Substitutions in a helical minibinder against an Austwickia DUF4352 domain-containing protein

Target sequence: MPVTEKSSADDAVYSDKVTIAIEKMTRSKASGQGPGVMSGAPLLSVQVVVRNSSSKPLDLSAVVVSLRYGSPERIAPGSYDAASVDFSGKLQPGAHATATYTFVVPADAGDKVRVVVDIDGSHQPAVFRGMRRS

Starting binder sequence: SLKEAWRDMRQAYLNLIAAVQEKSEKLKEDFFNFVRKLAEKMKDYPDIHKALLELIEKEGESPEVIVEAAEKVVEEFRKEVEKEQ

The target is a DUF4352 domain-containing protein from Austwickia, possibly just one domain of it. Every structure and binding change described here comes from prediction, with nothing measured in the lab.

In the starting model, the binder's first helix lies across the target's D59–V63 loop, its strand residue V64 and its R74–G78 loop. The second helix reaches the target's P77. Substituted positions always belong to the binder, and each step modifies the running best, initially the starting design.

Step 1. R10L and A18E are made together. R10 hydrogen-bonds to the target's A62 backbone, packs on V64 and forms a salt bridge with D118, while A18 rests on the target's P77. Computed binding goes down sharply, and the pair is dropped. No reliable pose emerges. Leucine cannot make arginine's polar contacts, and glutamate may be too large and charged beside the proline, so either could be responsible.

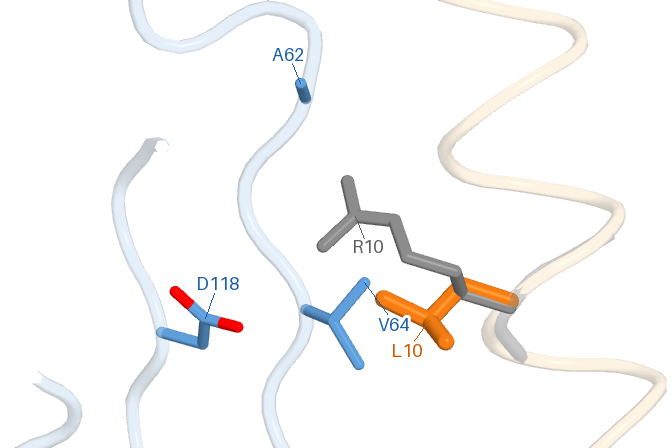
R10L overlaid on the earlier pose near target A62, V64 and D118, with the old side chain gray, the new one orange and target residues blue. In every panel, a dashed line is a polar contact in that particular model; the description keeps to bonds found in a majority of the models.

Step 2. E22Q is paired with K26R. E22 hydrogen-bonds to the target's Y69 and forms a salt bridge with R74, and K26, on the second helix, grazes the target's G36. The modelled interface improves greatly, and this design becomes the running best. Q22 only brushes the target's Y69, I75 and P77, and R26 has no lasting contact. The binder's A18 gains packing on target I75, while its Q11 and Q21 stop packing on target V64 and I75, respectively. These shifts do not clearly explain the gain, and neither substitution can be credited alone.

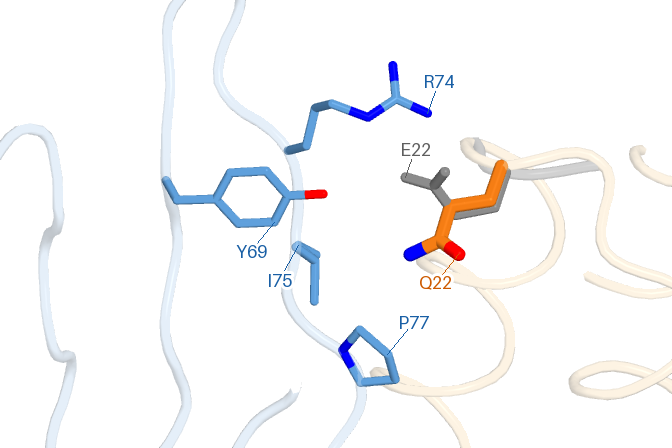
E22Q with target Y69, R74, I75 and P77.

Step 3. E4N shortens and neutralizes a glutamate that packs against the target's S61. The change is computed to be strongly unfavorable and is not kept. N4 hardly reaches the serine. The lost packing or the lost charge could matter, and this variant does not separate them.

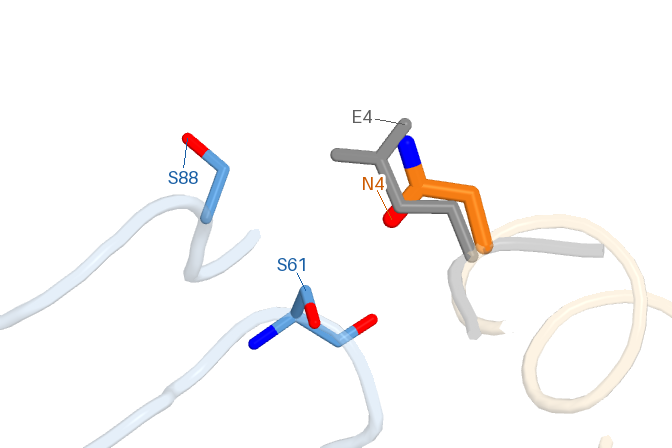
E4N beside target S61 and S88.

Step 4. K3N replaces the lysine that forms a salt bridge with the target's D59. It is predicted to diminish binding, so K3 stays. N3 packs on and hydrogen-bonds to the target's S61 instead, and the binder's D30 picks up the target's Y80. These new contacts apparently do not make up for the charge pair.

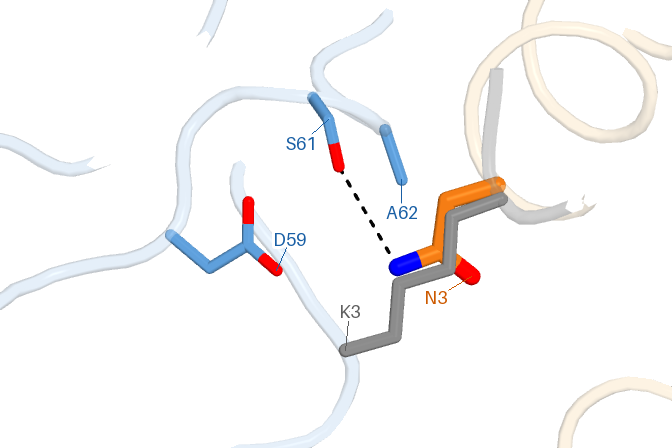
K3N with target D59, S61 and A62.

Step 5. L14I and L27F alter hydrophobic contacts: L14 sits against the target's I75, and L27 against its P77. The modelled interface deteriorates badly, and both leucines remain. The variant cannot be placed on the target with confidence. Branching near the backbone at 14 or a bulky ring at 27 might spoil the fit, but their effects are not separable.

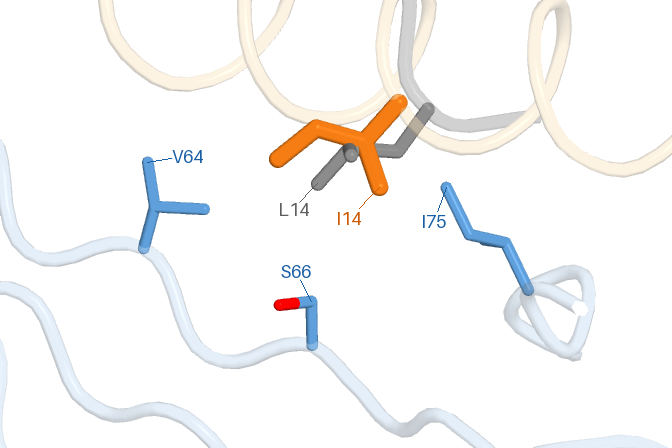
L14I superimposed on the earlier pose, with target V64, S66 and I75.

Step 6. R7H comes with Q11I. R7 packs on the target's A62 and V63 and hydrogen-bonds to its F87 backbone, whereas Q11 only skims the target's V64 and V65. The pair is heavily disfavored by the calculation and is discarded. The binder's position becomes uncertain. Histidine lacks arginine's reach, which may be the cause, though the isoleucine could also contribute.

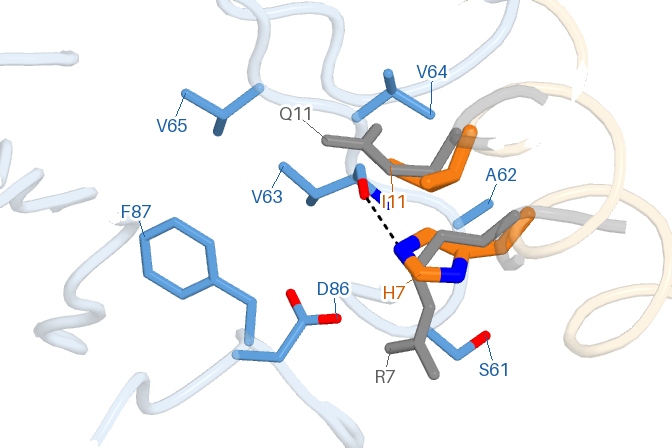
R7H and Q11I near target S61–V65, D86 and F87.

Step 7. Q22N removes a methylene from the glutamine that lightly touches the target's Y69, I75 and P77. Computed binding goes down, and Q22 is retained. N22 does gain a hydrogen bond to the target's R74, so the contacts do not account for the decline. Asparagine's weaker preference for helices is one possible reason.

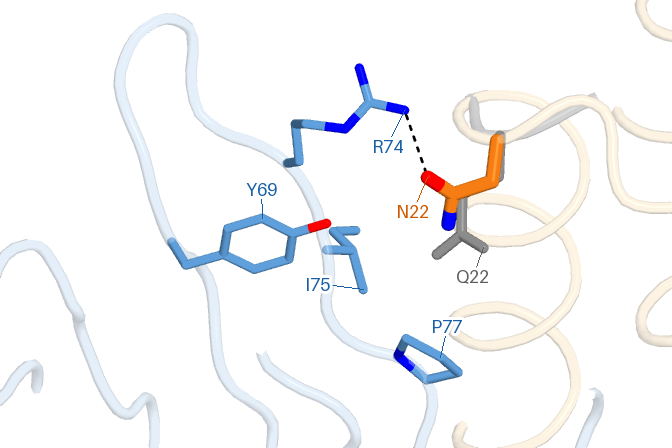
Q22N among target Y69, R74, I75 and P77.

Step 8. R7I changes only the arginine that lies on the target's A62 and V63 and bonds to its F87 backbone. It is predicted to diminish binding severely, and the running best is unchanged. No dependable binding mode is found. Isoleucine is hydrophobic but short and has no side-chain hydrogen-bond donor, which suggests that this position needs more than a greasy surface.

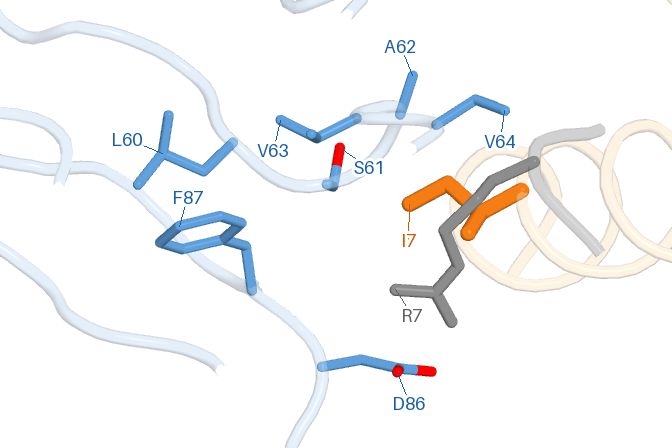
R7I laid onto the earlier pose, with target L60–V64, D86 and F87.

Step 9. E4H puts an imidazole ring in place of the glutamate resting on the target's S61. The modelled interface deteriorates markedly, so E4 stays. H4 still packs on the serine. Since asparagine also fares poorly, the missing negative charge is a more plausible shared cause than lost packing.

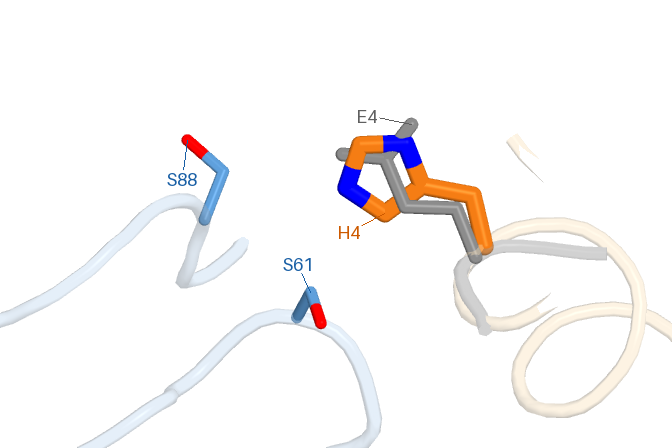
E4H next to target S61 and S88.

Step 10. N15M and Q21Y both face the target's R74–G78 loop. N15 packs on the target's P77 and hydrogen-bonds to its G78 backbone, while Q21 packs on R74, bonds to it through the binder's backbone and also bonds to the target's I75 backbone. The combination is computed to be very unfavorable and is set aside. It yields no trustworthy pose. Losing amide side chains suited to exposed backbone is a likely cause, though each one's share is unknown.

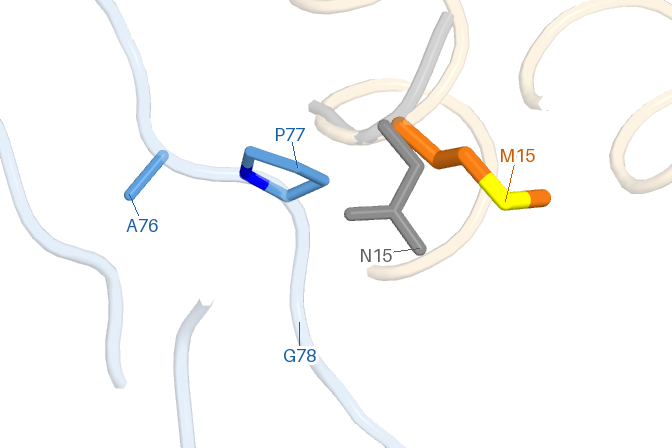
N15M placed on the earlier pose, beside target A76, P77 and G78.

Step 11. E4L swaps the glutamate against the target's S61 for a hydrophobic side chain. Computed binding goes down steeply, and the substitution is not carried forward. L4 keeps the serine contact, and the binder's Q11 regains packing on the target's V64, so the contacts offer no explanation. Asparagine, histidine and leucine all lack glutamate's charge, which may matter even without a salt bridge to the target.

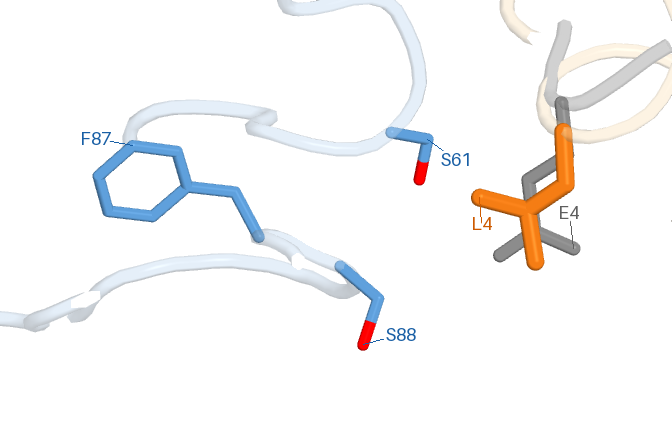
E4L with target S61, F87 and S88.

Step 12. L14V is combined with Q22T. L14 packs on the target's I75, and Q22 grazes its Y69, I75 and P77. The calculation strongly disfavors the pair, and the running best stands. The model settles on no convincing complex. Both new residues are shorter and beta-branched, which could cost reach and helix stability, but neither is tested alone.

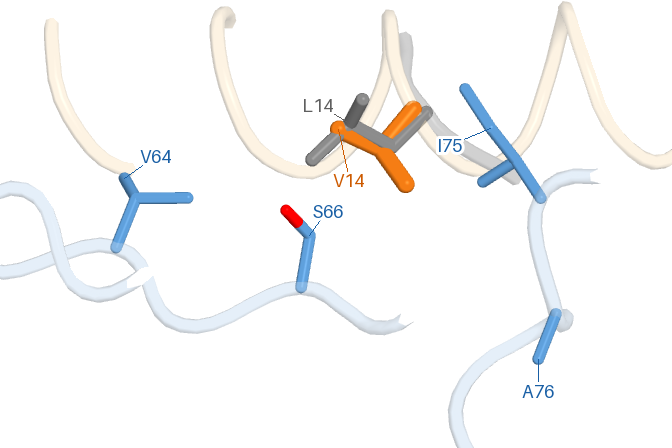
L14V near target V64, S66, I75 and A76.

Step 13. R7W substitutes a large aromatic ring for the arginine that contacts the target's A62, V63 and F87 backbone. The modelled interface deteriorates drastically, and R7 is kept. Again the docking is unreliable. Taken with isoleucine and the paired histidine, this suggests that the position needs arginine's long, flexible chain and charged tip.

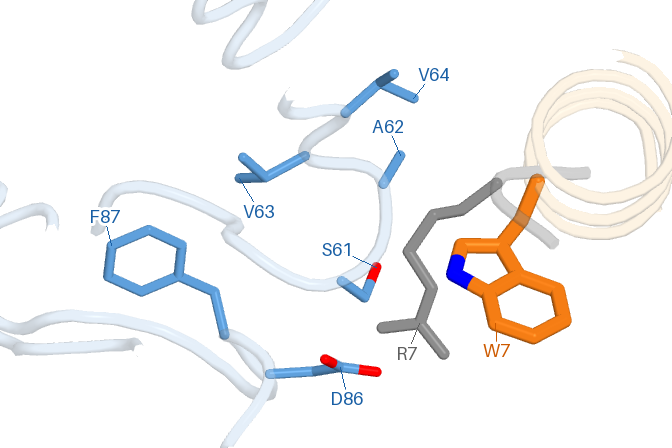
R7W with target S61–V64, D86 and F87.

Step 14. N15H replaces the asparagine that packs on the target's P77 and bonds to its G78 backbone. The substitution is computed to be unfavorable and is dropped. H15 makes no persistent contact, although the binder's R7 and Q11 now pack on the target's V64. The ring probably fits this loop less well than the compact amide.

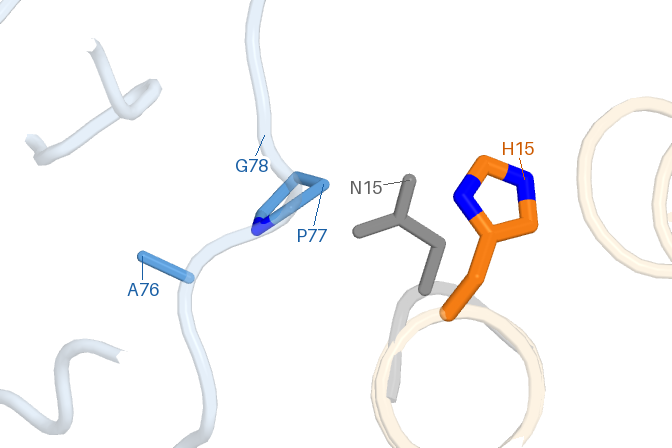
N15H beside target A76, P77 and G78.

Step 15. N15D turns the same amide, in contact with the target's P77 and G78, into a carboxylate of similar size. Computed binding goes down, leaving N15 in place. D15 still hydrogen-bonds to the target's G78 backbone but no longer packs on P77. Histidine loses that packing too, so the proline contact may matter, and a charge here may be costly to shield from water.

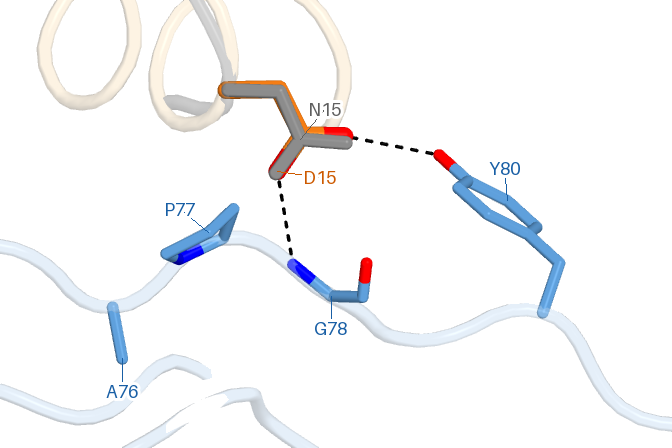
N15D with target A76, P77, G78 and Y80.

Step 16. Q11R lengthens and adds positive charge to a side chain that only brushes the target's V64 and V65. It is predicted to boost binding and joins the running best. R11 forms a salt bridge with the target's D86, and in this model the binder's R7 does too. The gain likely comes from putting a lightly used position within reach of that aspartate.

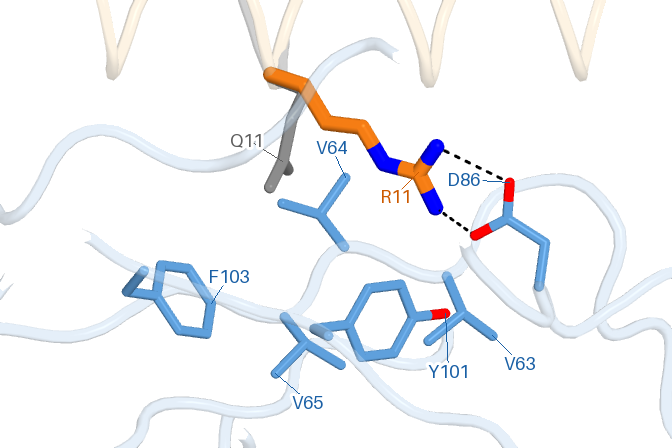
Q11R with target V63, V64, V65, D86, Y101 and F103.

The best design overall carries Q11R, E22Q and K26R. Its computed binding is far better than that of the starting design, and its interface is predicted with confidence.

Final binder sequence: SLKEAWRDMRRAYLNLIAAVQQKSERLKEDFFNFVRKLAEKMKDYPDIHKALLELIEKEGESPEVIVEAAEKVVEEFRKEVEKEQ

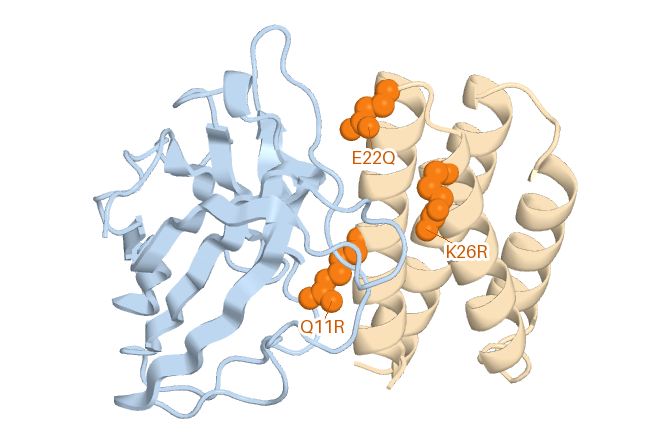
The final complex, with the target pale blue, the binder pale orange and the side chains that differ from the start as orange spheres.

Against this target, the predictions favor a helix with long, positive side chains toward its N-terminus: K3 for the target's D59, and R7 and R11 for its D86. Binder W6, R7 and R10 cover the target's A62–V64 stretch. Glutamate is preferred at binder position 4, for reasons the contacts leave open.

Farther along, the models place the binder's hydrophobic L14, I17, A18 and L27 against the target's I75 and P77, with the amides N15 and Q21 bonding to that loop's backbone. Glutamine is favored over asparagine at 22, and its advantage over glutamate is seen only alongside R26. Evidence for keeping R10, L14, A18, Q21 and L27 comes only from paired substitutions, and W6 and I17 are untested.

The calculations argue against hydrophobic replacements for R7, removing the charge at 3 or 4, and histidine or aspartate at 15. They also caution against judging a substitution by a new hydrogen bond alone, since N3 and N22 each gain one while predicted binding falls.